A helical minibinder against a Planctomycetota response regulator

The starting design is a 63-residue minibinder that lays two helices against a two-component system response regulator from Planctomycetota. All structures and binding changes described here are computed predictions, not experimental observations.

Target sequence: MKKILIVDDESDILLTLGKRLTVAGYSVLTADNGHDAMSLAKSNHPDLIILDIVMPGMEGDEVAGKLKENPQTKNIPVIFLTAILSKSEELGNNHTVADNIVFAKPFEAEELLTEIKTLLCGAATA

Starting binder: SPSPYEEMDESIREIYIILIRVLIERINKEGGEVRERDLRDLERVISQLAKLEERLRRMRAAQ

Modelled complex:
Amino acid sequence: MKKILIVDDESDILLTLGKRLTVAGYSVLTADNGHDAMSLAKSNHPDLIILDIVMPGMEGDEVAGKLKENPQTKNIPVIFLTAILSKSEELGNNHTVADNIVFAKPFEAEELLTEIKTLLCGAATA
Amino acid sequence: SPSPYEEMDESIREIYIILIRVLIERINKEGGEVRERDLRDLERVISQLAKLEERLRRMRAAQ
């Protein structure tokens, strides 16, 4: 069973996305701050991390950088979320921005689930 | 060569620049009635970009 860590300071996102991923067959971990996110990533070894890049009081870029710096977590794929983009403002057909995958909030659940499957299958075959 | 942290910071820097462009374009399109949320978000992303650029500068100076 693949394990996904969700990092977002909005409890509604953690609950709703967590429930949707659980129904899709994933094991779900949640964190509402960068310190807990780093701790869970190191101790629970998630297969994928979904990370809000712009959060009050927590810097998503710092978390992402620390994940890449640590040998235990550097290979875990990351999907970024942001409330700043609207769906009509998403760039590119495949949600790719500067070699990172970025989704608007609110997001289409089917598109996010498809991207998760792609990353988890690509990681397995790589 | 850049560290993995530095490479991630560079790519996120580009994401922040794109977000700033999108916010500025949205604000200009709103025709004089600027949503306070958009101004707050713009200020937040500019602040985060500045912190990230300072971090990049410090990492490069230490090399």

The binder's first helix supplies most of the interface. Its Ile12, Ile15 and Tyr16 gather around target Ile53, while its Leu19 rests on target Ile84 and Leu85. The second helix brings binder Gln48 and Arg55 to the target's acidic patch of Glu59, Asp61 and Glu62. Each candidate is made from, and compared with, the best design so far, the incumbent.

Following Y16N and R26V, the complex is predicted to be far less stable. Binder Tyr16 had touched target Ile53 and hydrogen-bonded to Asp61, while binder Arg26 held the target's Ile84 backbone and Glu89. The candidate cannot be placed reliably, so its contacts are unknown and neither swap can be singled out.

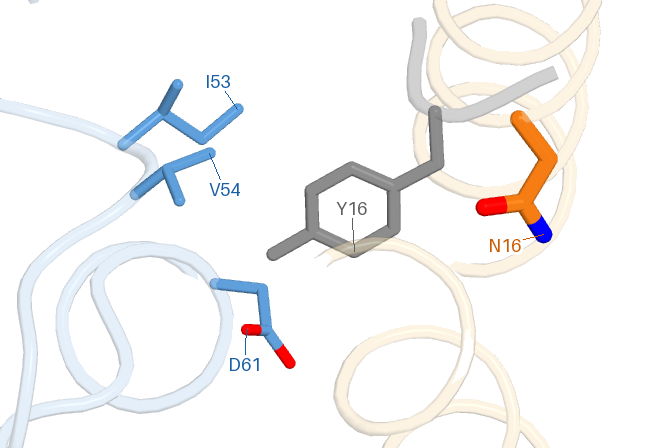
Y16N laid onto the earlier pose, with the old side chain gray, the new one orange, and target Ile53, Val54 and Asp61 blue. Only one of the repeated predictions is pictured each time, with dashes for its possible hydrogen bonds; the description keeps to bonds found in a majority of the models.

Next comes Y5A, which enhances predicted binding. The tyrosine lay across target Gly65, Lys66 and Glu69, whereas alanine meets Lys68 and Glu69. Binder Met8 now reaches target Phe80, and binder Asp9 no longer sits near the like charge of target Asp61. The smaller residue probably lets the helix settle better. This becomes the incumbent.

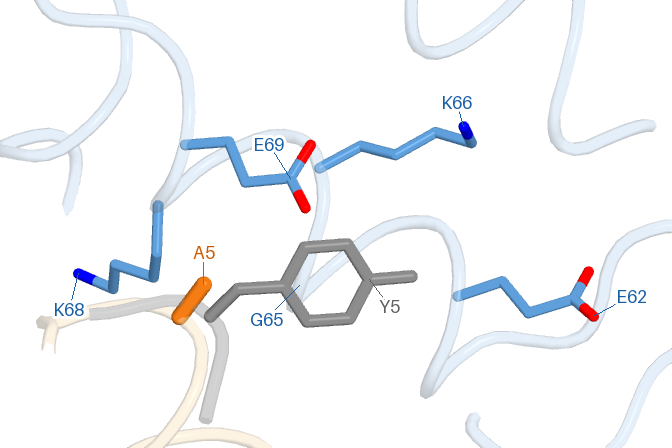
Y5A beside target Gly65, Lys66, Lys68 and Glu69.

For the A5M and I15V candidate, the computed result is a loss of binding. Methionine trades target Lys68 for Gly65. Valine keeps target Val97 and Asn100 but loses Ile53 and Phe80, and binder Met8 also leaves Phe80. That hydrophobic patch seems less well filled.

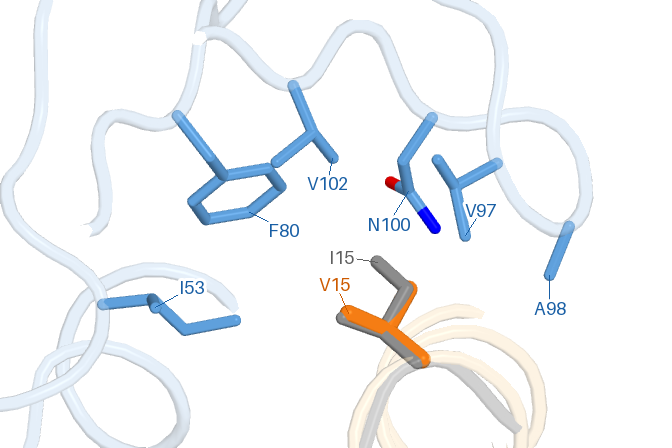
I15V among target Ile53, Phe80, Val97 and Asn100.

Carrying S11N and R55Y, the modelled complex appears less stable than the incumbent. Binder Ser11 had hydrogen-bonded to target Asn100, and binder Arg55 had paired with target Asp61. Both replacements only graze the surface, so either lost polar interaction could matter.

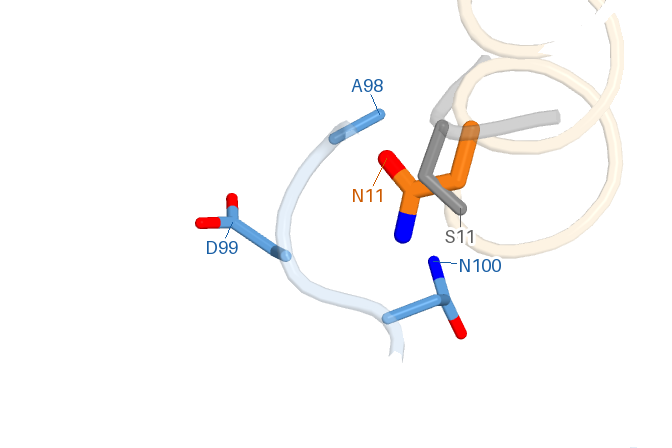
S11N near target Ala98, Asp99 and Asn100.

After I18F and Q48R, predicted binding improves. Binder Ile18 touched only target Leu91, but the phenyl ring spans Leu85, Leu91 and Val97. On the second helix, Arg48 replaces a hydrogen bond to target Glu59 with salt bridges to Glu59 and Asp61. Both swaps suit their surroundings, though their contributions cannot be separated, and both are carried forward.

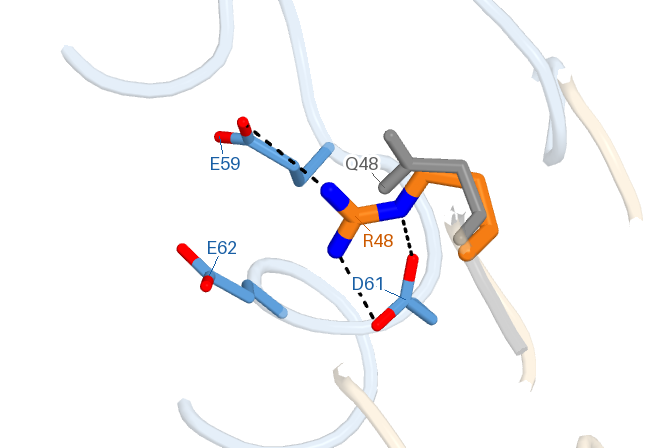
Q48R facing target Glu59, Asp61 and Glu62.

Within the binder, L19R and R48A sharply decrease the expected affinity. No dependable placement emerges. Plausibly, a charge is unwelcome where leucine lay against target Ile84 and Leu85, and alanine cannot replace the salt bridges to the acidic patch.

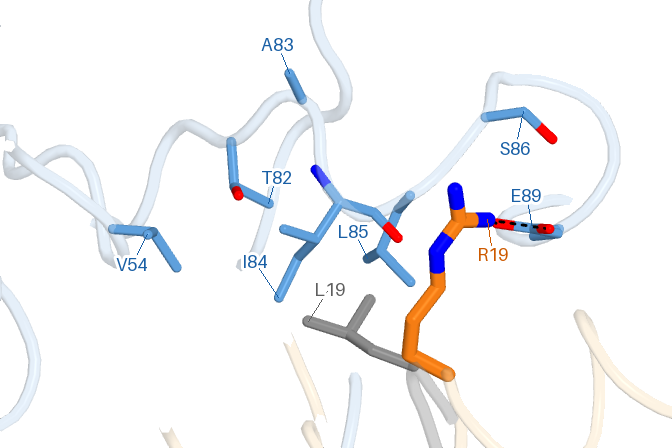
L19R near target Thr82, Ile84 and Leu85.

Following F18N and L19H, the modelled complex is much less stable. Binder Asn18 merely brushes target Val97, giving up the ring's broad coverage. Binder His19 keeps leucine's partners and adds a hydrogen bond to target Thr82, but binder Arg26 loses its links to target Ile84 and Glu89. New polar contacts apparently do not repay these losses.

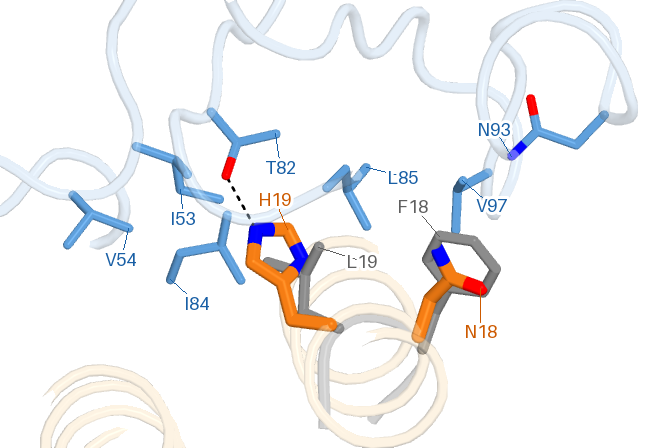
L19H and F18N with target Thr82, Ile84, Leu85 and Val97.

Here the swaps are E14Y and Y16R, and predicted binding is greatly diminished. Binder Tyr14 hardly reaches target Ala98, on which the glutamate rested. Binder Arg16 bonds to the backbone of target Ile53 but gives up tyrosine's packing and its hydrogen bond to target Asp61. Losing the ring in mid-interface is a likely cost.

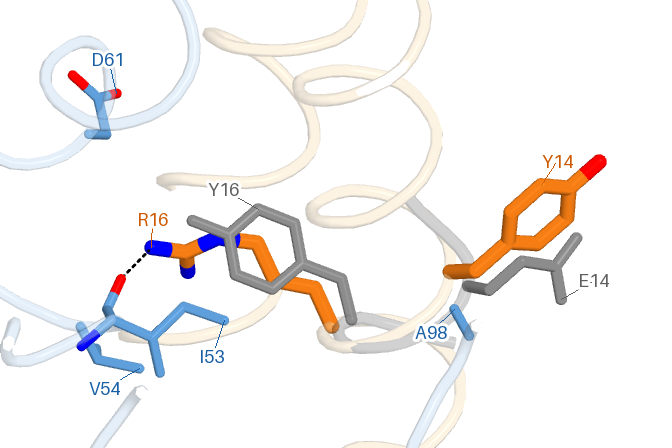
Y16R and E14Y with target Ile53, Val54, Asp61 and Ala98.

For A5V with R48H, computed binding falls below the incumbent's. Valine keeps alanine's partners, target Lys68 and Glu69. Histidine, shorter than arginine and mostly neutral, only skims the target and loses the salt bridges to Glu59 and Asp61, which makes it the likelier cause.

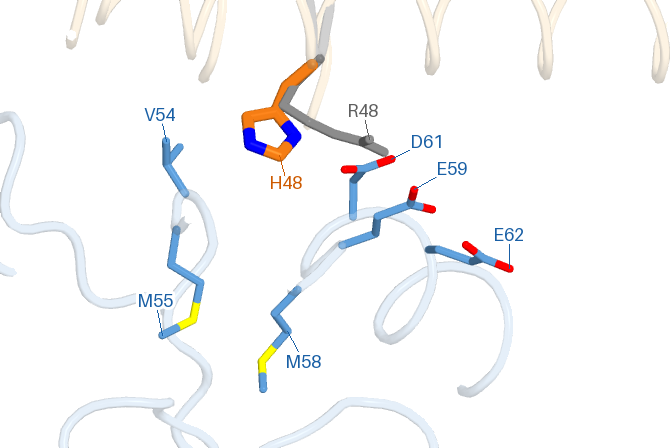
R48H near target Val54, Glu59 and Asp61.

Carrying A5E and R55Y, the complex is predicted to be less stable. Binder Glu5 brings a negative charge up against target Glu69. Binder Tyr55 finds no lasting partner where arginine paired with target Asp61 and Glu62. Both swaps appear to worsen the charge match.

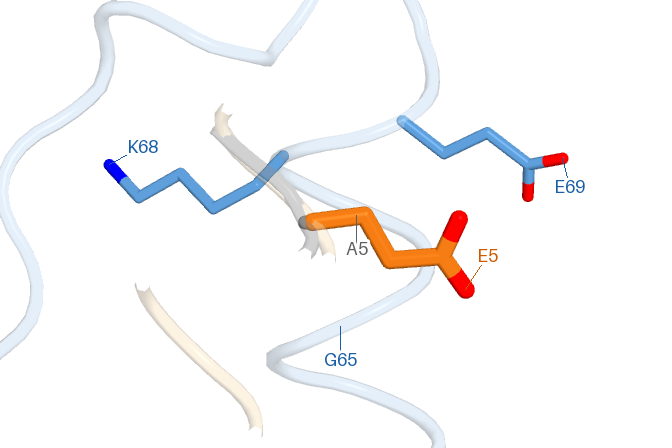
A5E beside target Gly65, Lys68 and Glu69.

After V34P and D38T, expected binding is essentially unchanged. Binder position 34 lies in a loop and position 38 in the second helix, and neither steadily touches the target before or after. That probably explains the indifference, and the incumbent stays.

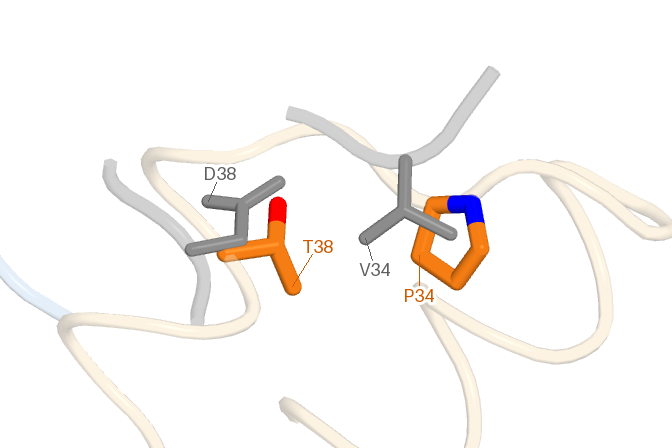
V34P and D38T, with no target residue close enough to draw.

Together, L19R and R55M greatly decrease the binder's predicted affinity. As with the earlier Arg19 candidate, there is no trustworthy bound arrangement. The repetition suggests that the target's Ile84 and Leu85 surface tolerates arginine poorly, although methionine also removes a charge that paired with target Asp61 and Glu62.

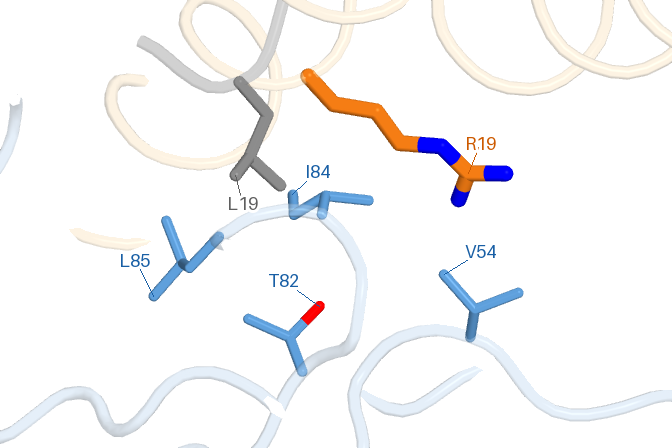
L19R with target Val54, Thr82, Ile84 and Leu85.

Following P4D and I12K, the computed complex is far less stable. Binder Asp4 gains a salt bridge to target Lys74, where proline had only grazed Lys68. Binder Lys12, however, exchanges packing against target Ile53, Asp61 and Phe80 for a bond to the Asp61 backbone. A charge in this largely hydrophobic site probably outweighs any gain at the edge.

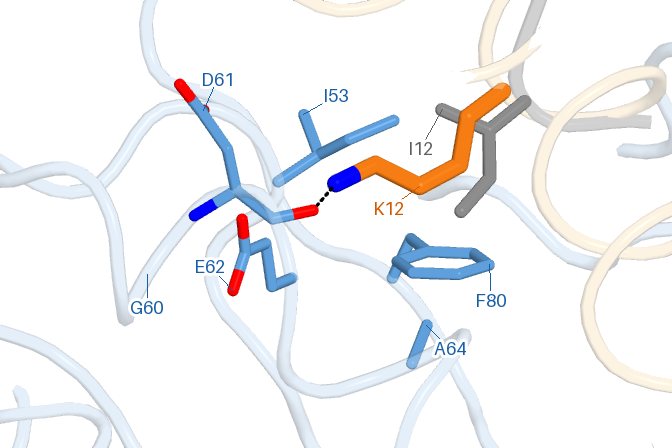
I12K among target Ile53, Asp61, Ala64 and Phe80.

Here I12A is paired with D41F, and modelled binding is much diminished. Binder Phe41 keeps aspartate's contact with target Ile84 and adds Val54, but binder Ala12 cannot reach target Ile53 or Phe80. Taken with the lysine result, this suggests that position 12 needs hydrophobic bulk.

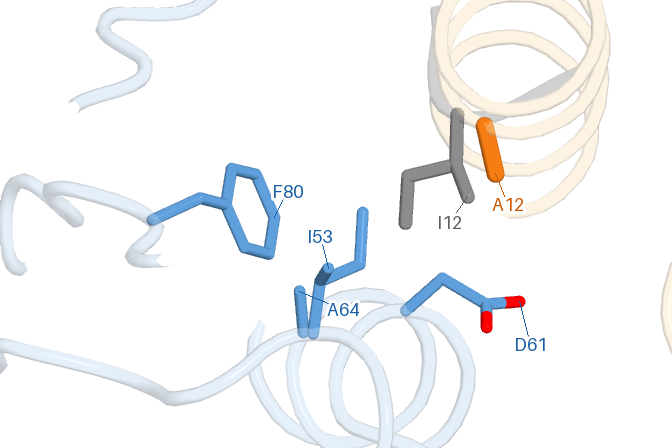
I12A among target Ile53, Asp61, Ala64 and Phe80.

For S11Q, the prediction is parity with the incumbent. Glutamine keeps the hydrogen bond to target Asn100 and drops serine's bond to the Ala98 backbone, which therefore looks dispensable. The swap is not kept.

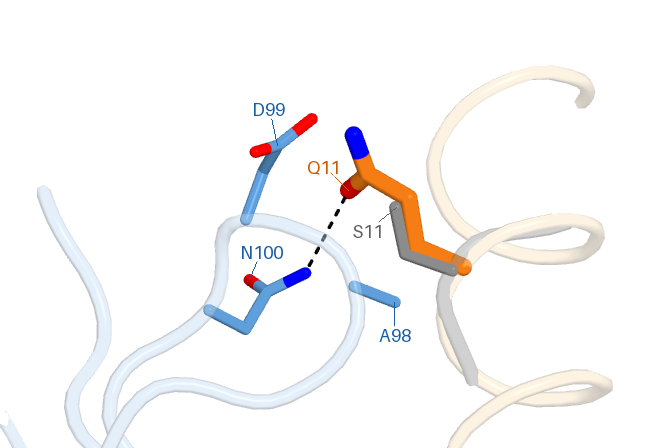
S11Q near target Ala98, Asp99 and Asn100.

Carrying M8Q and R48F, the modelled complex appears less stable. Binder Gln8 still meets target Ala64 and Lys68 but loses Phe80. Binder Phe48 leans on target Val54 instead of pairing with Glu59 and Asp61. Either the lost hydrophobic contact or the lost charge could be responsible.

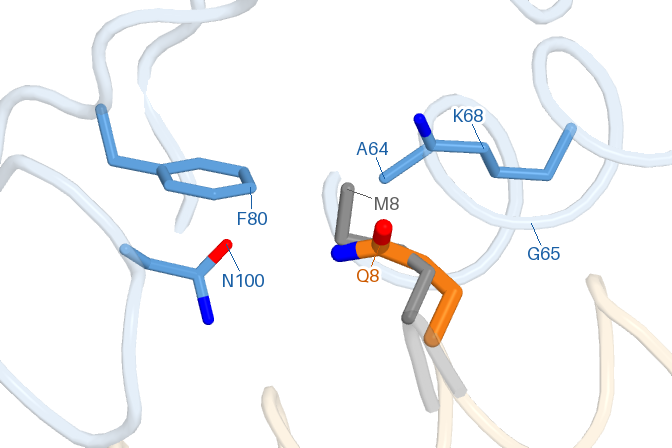
M8Q beside target Ala64, Lys68 and Phe80.

After L19F and R55F, predicted binding is about the same. Binder Phe19 retains target Ile84 and Leu85 and extends to Ile53, Thr82 and Val102. Binder Phe55 gives up arginine's salt bridges and finds nothing steady in return. A gain and a loss may be cancelling, and the incumbent stays.

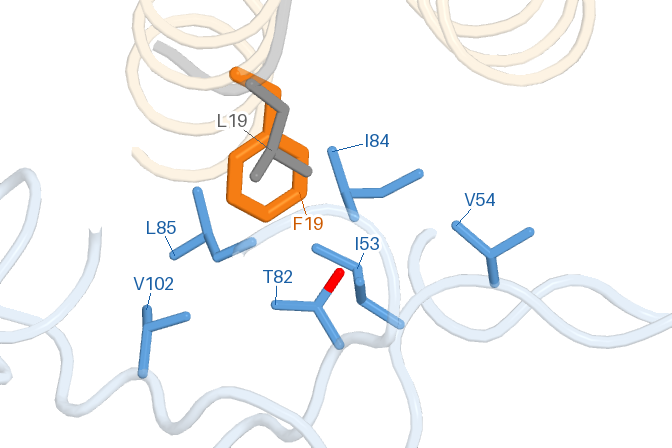
L19F among target Ile53, Thr82, Ile84, Leu85 and Val102.

Within the binder, L19F with L52V increases the expected affinity. Phe19 makes the same broad contacts, this time with binder Arg55 intact, and binder Val52 rests against target Asp61, which leucine hardly reached. Binder Ile12 and Ile15 shed some packing. Fuller coverage by the ring plausibly outweighs that, though valine may contribute. Both swaps enter the incumbent.

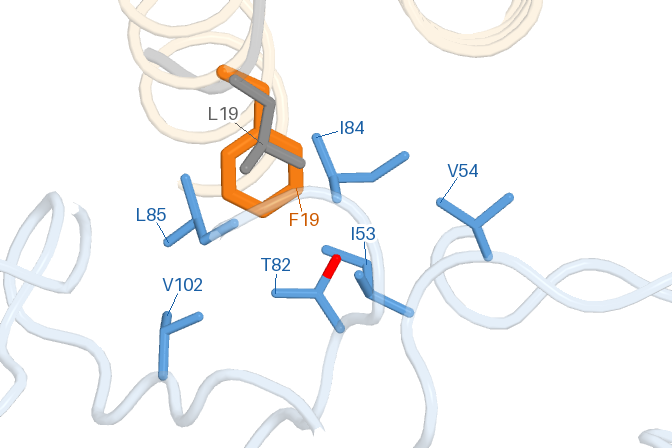
L19F with target Ile53, Thr82, Ile84, Leu85 and Val102.

Following Y16F, the complex is predicted to be about equally stable. The ring stays against target Ile53 and Asp61 but loses its hydrogen bonds and its contact with Val54, while binder Arg48 gains a salt bridge to target Glu59. The ring seems to matter more than the hydroxyl, unless that bridge is compensating. Tyr16 stays.

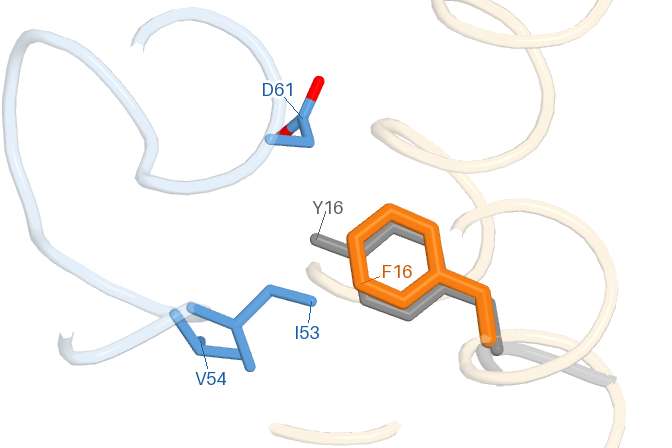
Y16F beside target Ile53, Val54 and Asp61.

The best design overall carries Y5A, I18F, L19F, Q48R and L52V. It is predicted to bind far better than the start, with a confidently modelled interface.

Final binder: SPSPAEEMDESIREIYIFFIRVLIERINKEGGEVRERDLRDLERVISRLAKVEERLRRMRAAQ

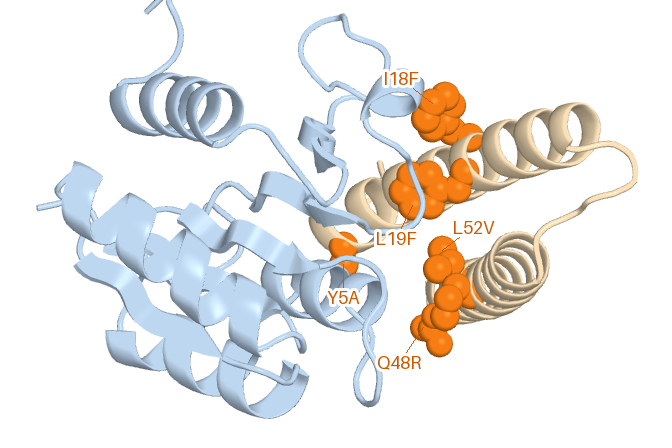
The final complex, with the target pale blue, the binder pale orange, and side chains that differ from the start as orange spheres.

Against this target, the predictions favor a hydrophobic face on the binder's first helix. Its Met8, Ile12 and Ile15 cover the region around target Ile53 and Phe80, an aromatic ring at 16 lies against target Ile53 and Asp61, and phenylalanines at 18 and 19 spread over the surface around target Ile84, Leu85 and Val97. On the second helix, they favor arginines at 48 and 55 facing the acidic patch, with valine at 52 between them. At the margins, the preferred binder has a small alanine at 5, a residue at 11 that hydrogen-bonds to target Asn100, and Arg26 paired with target Glu89.

The predictions argue against charged or small polar residues at binder positions 12, 16, 18 and 19, histidine at 19, shorter side chains at 12 and 15, an acid at 5, and removing the positive charge at 48 or 55. Most of these preferences come from paired swaps, so the overall pattern is firmer than the verdict on any one residue.